# Minibinder variants against a TrmB family regulator

The target is a TrmB family transcriptional regulator from Thermoproteota.

Target sequence: MQTITRPGYATWYRSGVEQASMLAKANAARLKCILKCAFSLNEEEAHVLSYLITRGRGAIAKDIAEALGRNPEVVRRALRGLHAKSLVVRRPYPLRRGGRAYFYEVPDHIVAALTEVCEKVGEVIELVNNNRNGGSRAG

Starting binder sequence: GSEEIKKEFFEAAEELAKELLKRYPGFTLENLQSEEGFERYLSHAKAYMKAKQAGRIEEILEQIKDAYQ

The two are predicted to dock like this:
């Protein structure tokens, strides 16, 4: 764990792939929970979106399914749901062995909006901490 | 839009935390540390948001009381 005064969500998720720490895993779990509750996503949609955000770049469904250890059809269904909600964009992507897939990525404005949500949730956590652990306001 | 939904959710989550702190001594930081507890809190914040829109805040606070007493 870093000894910074206030770790920002943007800082840790930009470097999260290279920092496989217990804190990084806890933050990924929180992101999934936030996505389910704030944006009315089902479990698979939240899981896939959380993966793409944490990864920091797009992917095709096959690669996402492999990374998550999930059935590709489950992942494709989740991606279609996310696309229908405008949380991801897609483009045709030629496969090396022939055929085509869609390449999915999270638009920058969605990443920015989710970063703000996560920061606001962090402020709620600080509010509870400050008001239960004997700050001057908790009295 | 999605920005409006985000704002309402944050406002509901903050307001819920204040109501729980006022009413239920069992509501502490520990409720927000575990994955299960955090998910439960966020689910309650979403329900609180909808109840507030419908004018039924007292009903939702009573419904979730057992989680935070």
């Amino acid at each position: 764990m870093q000894t910074i005064t206030r770790p920002g969500y943007a800082t840790w998720y930009r470097s999260g792939v290279e920092q496989a720490s217990m804190l990084a895993k806890a933050n990924a779990a929180r992101l999934k929970c936030i996505l389910k509750c704030a944006f009315s996503l089902n479990e698979e949609e939240a899981h896939v979106l959380s993966y793409l955000i944490t990864r920091g770049r797009g992917a095709i469904a096959k690669d996402i399914a492999e990374a998550l250890g999930r059935n590709p059809e489950v992942v494709r269904r989740a991606l279609r749901g996310l696309h229908a909600k405008s949380l991801v964009v897609r483009r045709p992507y030629p496969l090396r062995r022939g055929g085509r897939a869609y390449f999915y990525e999270v638009p920058d404005h969605i990443v920015a909006a989710l970063t703000e949500v996560c920061e606001k949730v962090g402020e709620v956590i600080e509010l509870v901490n400050n008001n239960r652990n004997g700050g001057s306001r908790a009295g | 839009g999605s920005e409006e939904i985000k704002k309402e959710f944050f406002e509901a989550a903050e307001e819920l935390a204040k109501e729980l702190l006022k009413r239920y001594p069992g509501f502490t930081l520990e409720n927000l540390q575990s994955e299960e507890g955090f998910e439960r809190y966020l689910s309650h914040a979403k329900a609180y948001m909808k109840a507030k829109q419908a004018g039924r805040i007292e009903e939702i606070l009573e419904q979730i009381k057992d989680a935070y007493q």

All structures and binding effects here are computed predictions, not measurements.

## Helices 1 and 2

Round 1. Binder L21 lies against target V128, N131 and R132, and its backbone hydrogen-bonds to R132. Does the L21K variant hold onto the target as well as the starting design?

Prediction: No, it holds on far less well. No reliable bound arrangement emerges, perhaps because lysine brings a charge against the nonpolar target V128. The starting design remains the parent, the best so far and the basis for the next round.

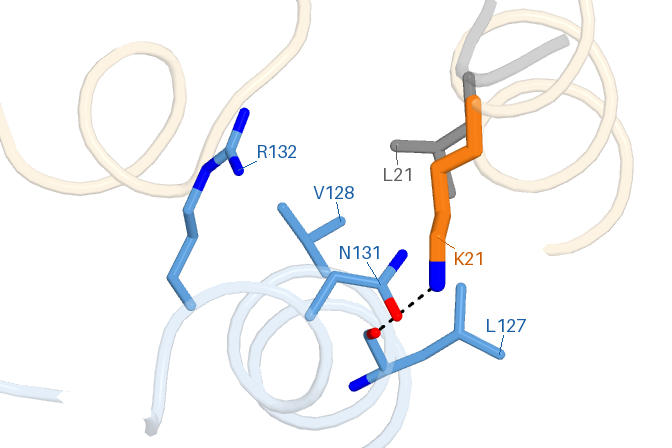
L21K, with the old side chain in gray, the new one in orange, and target L127, V128, N131 and R132 in blue. Only one of the repeated predictions is pictured each time, with dashes for its possible hydrogen bonds; the discussion ignores those that don't recur across predictions.

Round 2. Binder A13 has no steady target contact, while L32 rests on target I125 and V128. For binding, is A13K with L32I an upgrade or a downgrade?

Prediction: A large downgrade. The variant cannot be placed on the target with confidence. The added charge, the altered branching or both could be responsible.

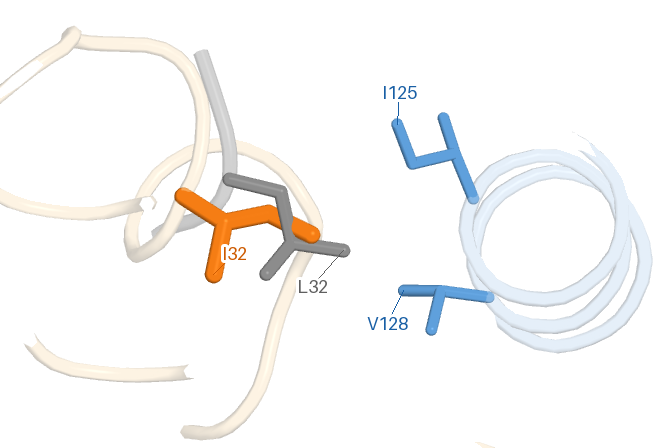
L32I, overlaid on the parent's pose, with target I125 and V128.

Round 3. Binder F10 leans on target K120. How does the F10D substitution alter the interaction?

Prediction: It leaves the interaction about the same, and the parent stays. Aspartate still touches target K120, suggesting that the aromatic ring is dispensable.

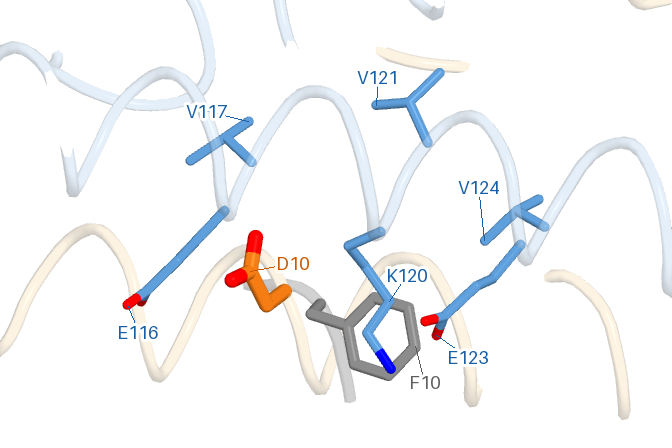
F10D near target E116, V117, K120 and E123.

Round 4. Binder K6 only grazes target A113 and V117. Which tag fits K6L: better, worse or tie?

Prediction: Better, and K6L is carried forward. Leucine settles among target F39, A113, L114 and V117, while binder S2 and E3 also gain contacts. This nonpolar patch probably favors a side chain it can shield from water without burying a charge.

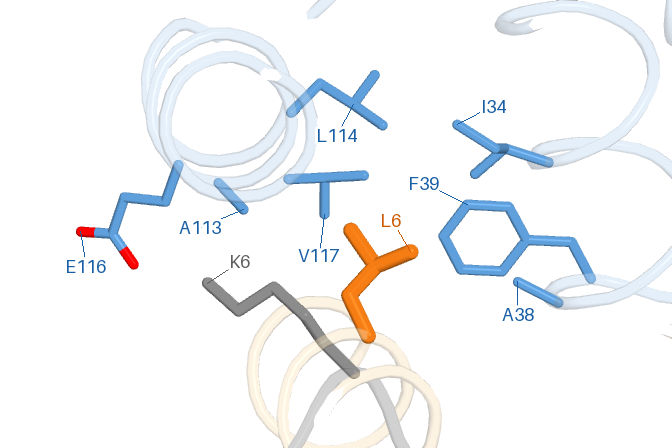
K6L with target F39, A113, L114 and V117.

## Helix 3 and the start of helix 1

Round 5. In this parent, binder Y41 just brushes target V124. Is the Y41F variant predicted to bind more strongly?

Prediction: No, it appears to bind more weakly. Phenylalanine sits against target V124, but binder E3, L29 and L32 lose contacts. The tyrosine hydroxyl seems to matter, although no partner for it is evident on the target.

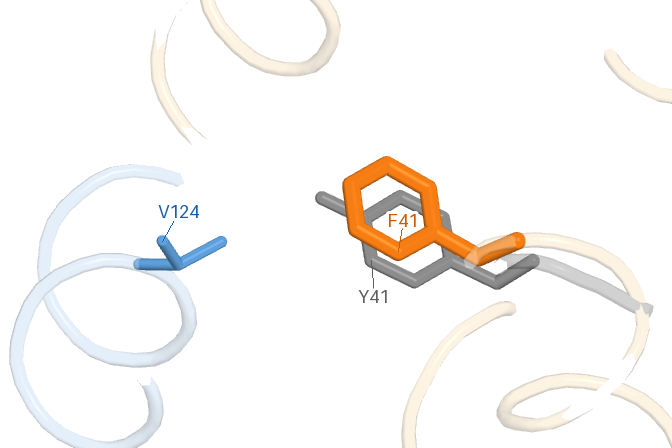
Y41F beside target V124.

Round 6. Binder S2 touches target F39, and binder F38 covers target R30, C33, I34 and V121. With S2P and F38L, does the binder still hold on as well?

Prediction: Yes, and even better, so both substitutions join the parent. Proline meets target F39, S86, L87 and I110, whereas L38 retains only target R30. Binder Y41 and K46 also gain contacts. Proline's compact ring may suit both this surface and the start of a helix, but neither substitution is tested alone.

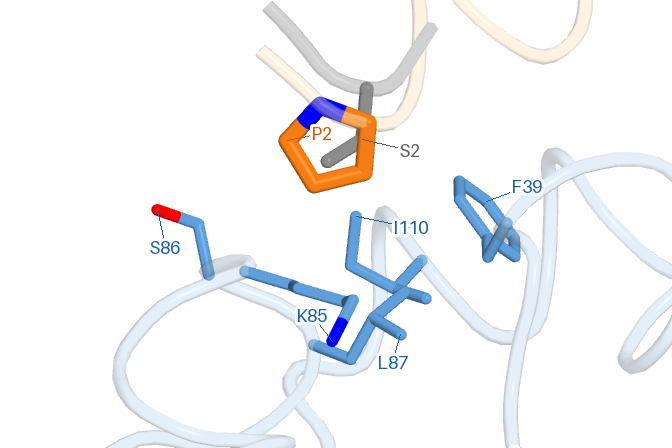
S2P with target F39, S86, L87 and I110.

Round 7. Binder L6 occupies the patch formed by target F39, A113, L114 and V117. Is L6R an upgrade or a downgrade for binding?

Prediction: A steep downgrade. Arginine keeps only target V117, and binder P2 loses target F39, S86 and L87. Like the original lysine, a long charged side chain seems poorly matched to this patch.

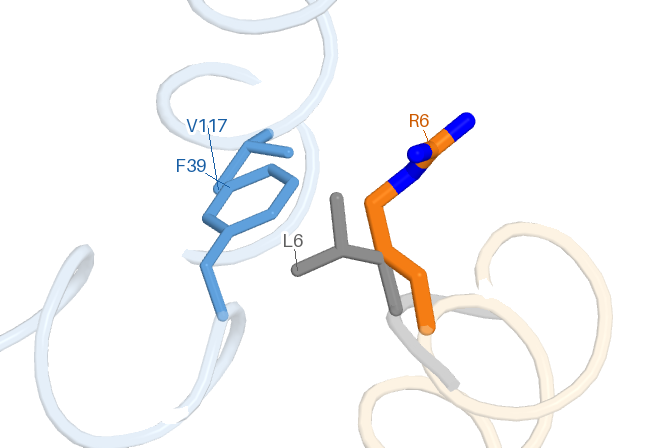
L6R with target F39 and V117, the parent overlaid on the variant's pose.

Round 8. Binder F9 contacts target C37 and A38, while F10 contacts target K120 and V124. How do F9L and F10Y together alter the interaction?

Prediction: The interaction is diminished. L9 now meets target I34 and A38, and Y10 meets target V117 and K120. Distant contacts both form and break, hinting at a shifted fit that cannot be assigned to either substitution.

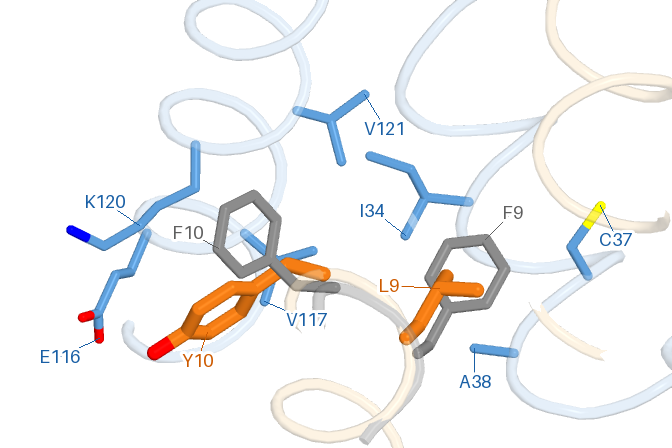
F9L and F10Y with target I34, C37, A38, V117 and K120.

Round 9. Binder Y41 now rests against target V124. Is Y41L better, worse or a tie?

Prediction: Worse, by a wide margin. Leucine hardly reaches target V124. Together with Y41F, this suggests that both the reach of the ring and its hydroxyl contribute.

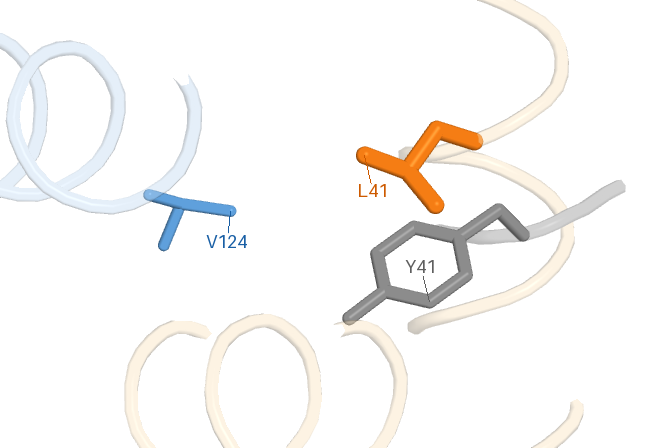
Y41L beside target V124.

## Along helix 1 and across to its neighbors

Round 10. Binder F10 lies on target K120 and V124. Is the F10K variant expected to bind more strongly?

Prediction: Yes, it appears to bind far more strongly, and it becomes the parent. Lysine runs along target E116, V117 and K120 and forms a salt bridge with E116. Binder E14 also gains a salt bridge to target K120. Complementary charges probably explain the gain, since neither phenylalanine nor aspartate can pair this way with a glutamate.

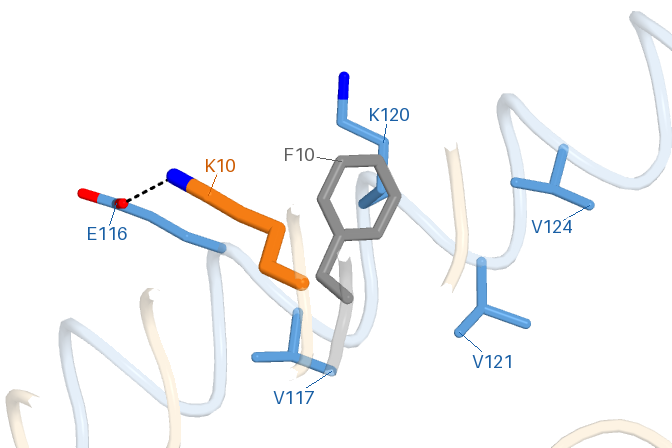
F10K with target E116, V117, K120 and V124.

Round 11. Binder P2 touches target F39, S86, L87 and I110, and binder L29 touches target N129. Does the variant with P2Y and L29N hold on as well as the parent?

Prediction: No, it holds on much less well. Tyrosine loses target I110 but hydrogen-bonds to the backbone of target K85. Asparagine hydrogen-bonds to target N129, R132, N133 and G134, while binder I5, K10 and A17 lose packing. New hydrogen bonds must replace bonds to water, so they may not repay the disturbed fit.

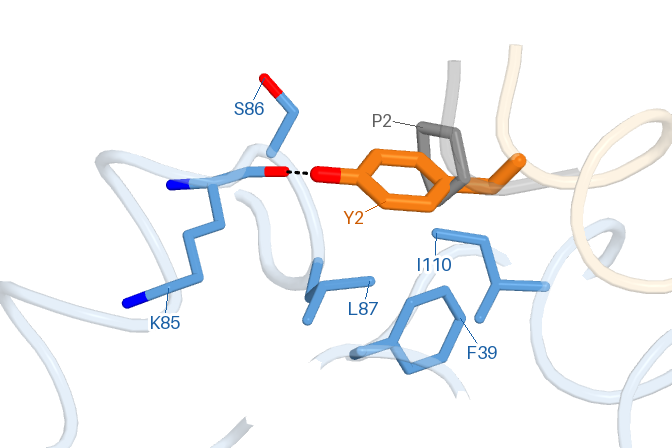
P2Y with target F39, K85, S86, L87 and I110.

Round 12. Binder L20 makes only glancing contact with target R132. For binding, is L20Y an upgrade or a downgrade?

Prediction: A large downgrade. Tyrosine finds no steady partner on the target. The contacts do not explain so large an effect, though the bigger ring might disturb the binder's own packing.

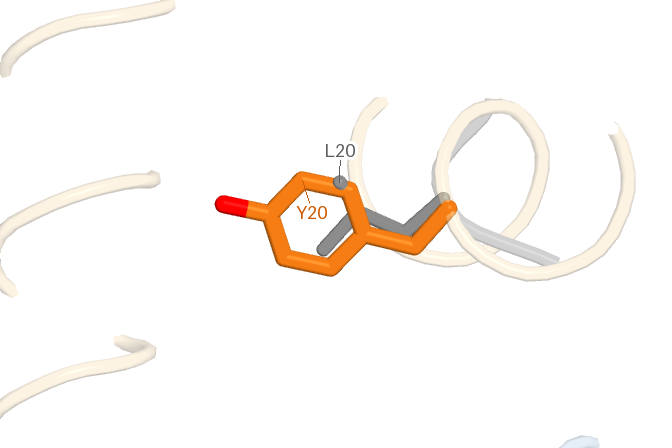
L20Y, with no target residue near enough to be drawn.

Round 13. Binder L21 spans target L127, V128, N131 and R132, with a backbone hydrogen bond to R132. What does L21V do to the interaction?

Prediction: It leaves the interaction essentially unaltered, and the parent keeps leucine. Valine touches only target N131. Set beside L21K, this suggests that staying nonpolar matters more here than keeping every contact.

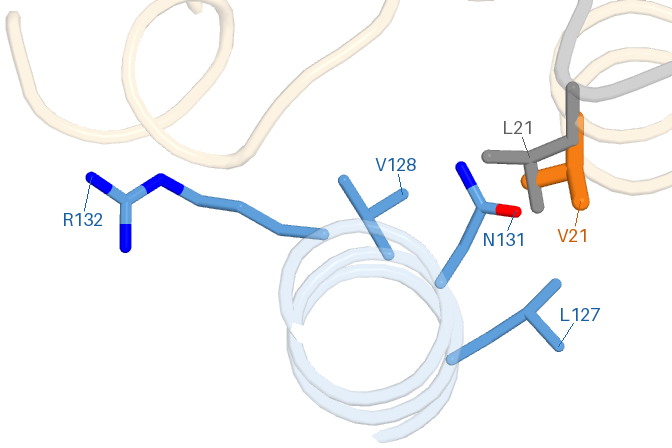
L21V with target L127, V128, N131 and R132.

Round 14. Binder Y41 meets target V124, and L42 sits on target C33, I34 and C37. Which tag fits Y41N with L42K: better, worse or tie?

Prediction: Much worse. Asparagine has no lasting target contact, while lysine lies against target C33, C37 and V121. Losing tyrosine is a plausible cost, as in earlier rounds, and so is placing a charge on a nonpolar surface. Their shares cannot be separated.

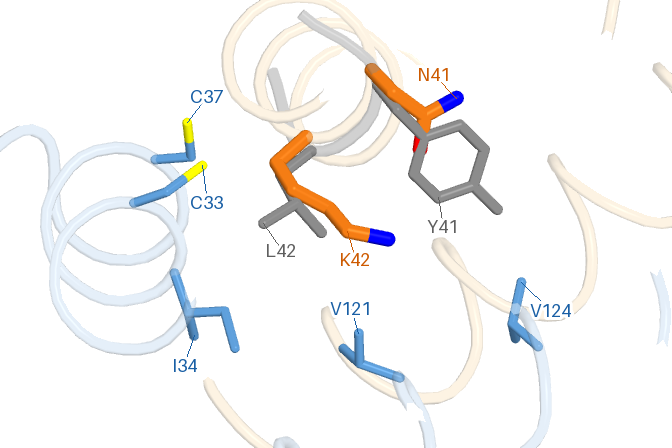
Y41N and L42K with target C33, I34, C37, V121 and V124.

Round 15. Binder A13 skims target V124. Is the A13T variant predicted to bind more strongly?

Prediction: No, it appears comparable and is not kept. Threonine only brushes target V121 and V124, probably adding little buried surface.

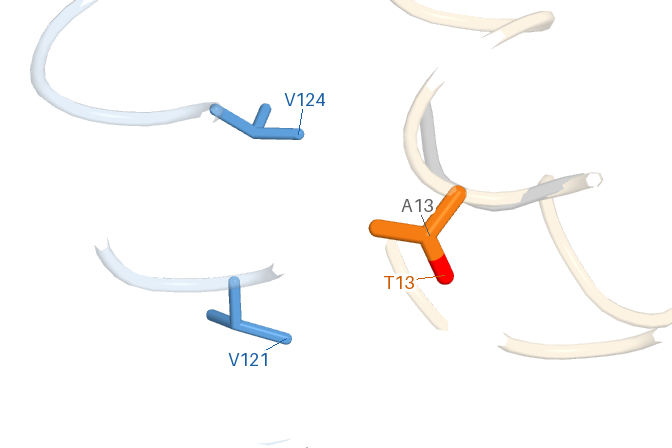
A13T near target V121 and V124.

## The loop after helix 1 and the surrounding helices

Round 16. Binder P25, in the loop, lightly touches target R132. Does the P25G variant still hold on as well?

Prediction: Yes, about as well, though the parent stays. Glycine has no steady target contact, and binder L21 and Y24 lose their backbone hydrogen bonds to target R132. Those bonds therefore seem dispensable.

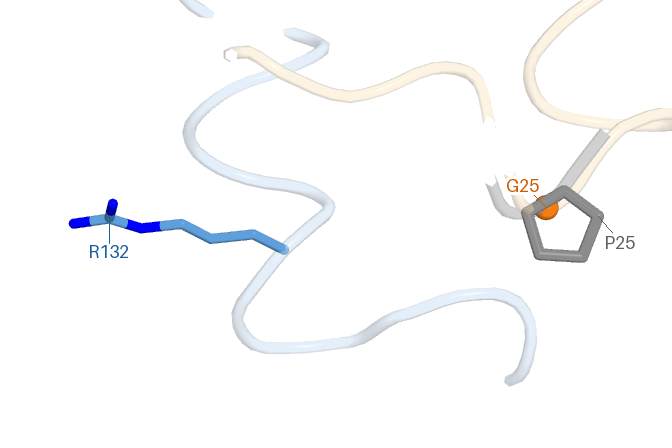
P25G near target R132.

Round 17. Binder A13 grazes target V124, and binder E35 grazes target A29 and C33. Is A13L with E35R an upgrade or a downgrade?

Prediction: Neither; a sideways move that is not carried forward. Leucine reaches target K120, arginine finds no steady partner, and binder E39 loses its salt bridge to target K36. Gains and losses may cancel, or may each be small.

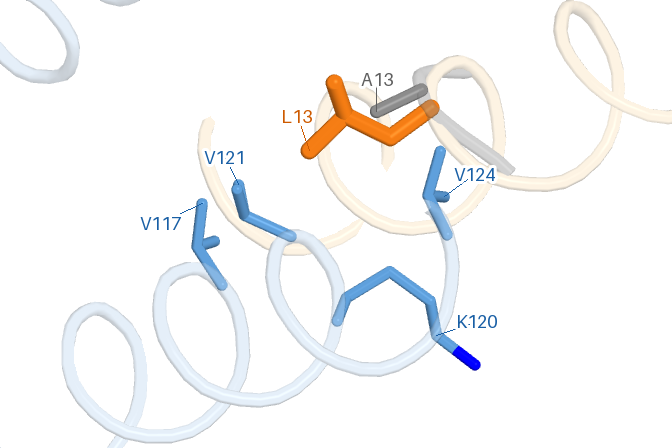
A13L with target V117, K120, V121 and V124.

Round 18. Binder P25 brushes target R132, while F27 rests on target V128 and makes a backbone hydrogen bond to R132. How do P25K and F27Y alter the interaction?

Prediction: The interaction is diminished. Neither new residue steadily engages the target, and binder L21 loses target V128 and R132. Since position 25 tolerates glycine, F27Y is a reasonable suspect, but lysine could carry its own cost.

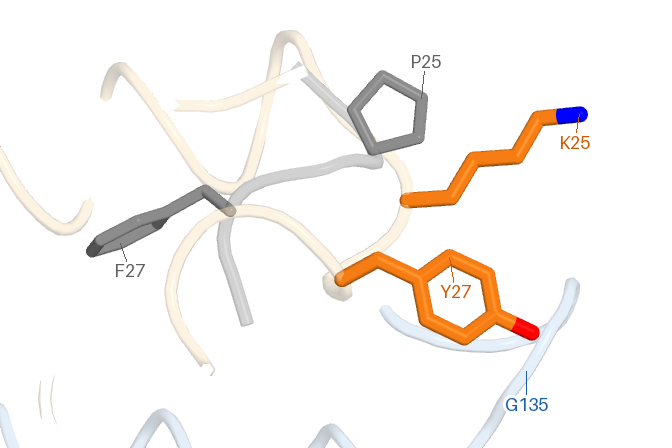
P25K and F27Y with target G135, the parent overlaid on the variant's pose.

Round 19. Binder E14 forms a salt bridge with target K120, and F27 engages target V128 and R132. Is E14D with F27Q better, worse or a tie?

Prediction: Worse. Aspartate preserves the salt bridge, but glutamine makes no steady contact, and binder L21 again loses target V128 and R132. This points toward a need for a nonpolar side chain at position 27, without isolating that effect.

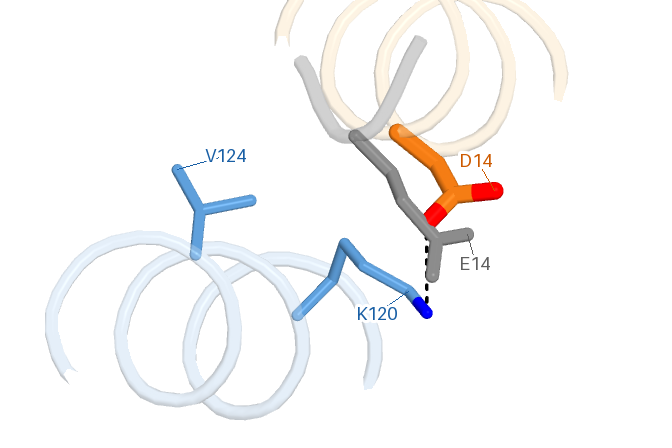
E14D with target K120 and V124.

## The whole interface

The best design overall comes from round 10. It carries S2P, K6L, F10K and F38L and is predicted to bind far better than the start.

Final binder sequence: GPEEILKEFKEAAEELAKELLKRYPGFTLENLQSEEGLERYLSHAKAYMKAKQAGRIEEILEQIKDAYQ

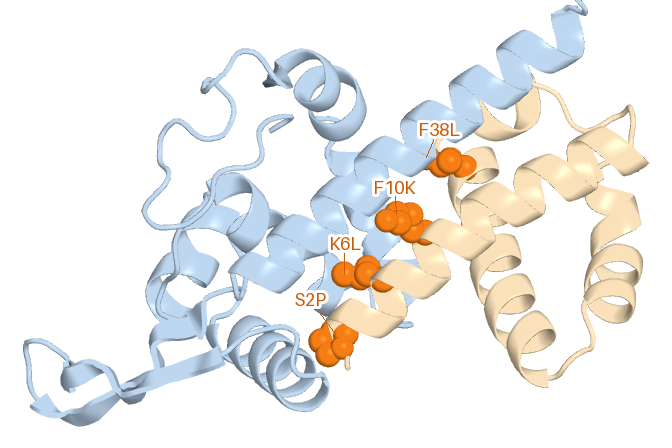
The final complex, with the target in pale blue, the binder in pale orange and side chains that differ from the start as orange spheres.

## What this target wants from a binder

The predictions most clearly favor leucine at binder position 6, against the nonpolar patch around target F39 and L114, and lysine at 10, paired with target E116 beside the bridge from binder E14 to target K120. At binder position 41, facing target V124, they prefer tyrosine to phenylalanine or leucine. Position 21 accepts either leucine or valine.

Paired substitutions give less certain support to binder P2 with L38, and to retaining the nonpolar F9, F27, L29, L32 and L42. Positions 13 and 25 allow some variation.

The predictions argue against positive charge at binder positions 6 and 21, and possibly 42, and against tyrosine at 20. Overall, they favor keeping nonpolar surfaces covered, even over adding hydrogen bonds, and placing charges where the target offers an opposite charge.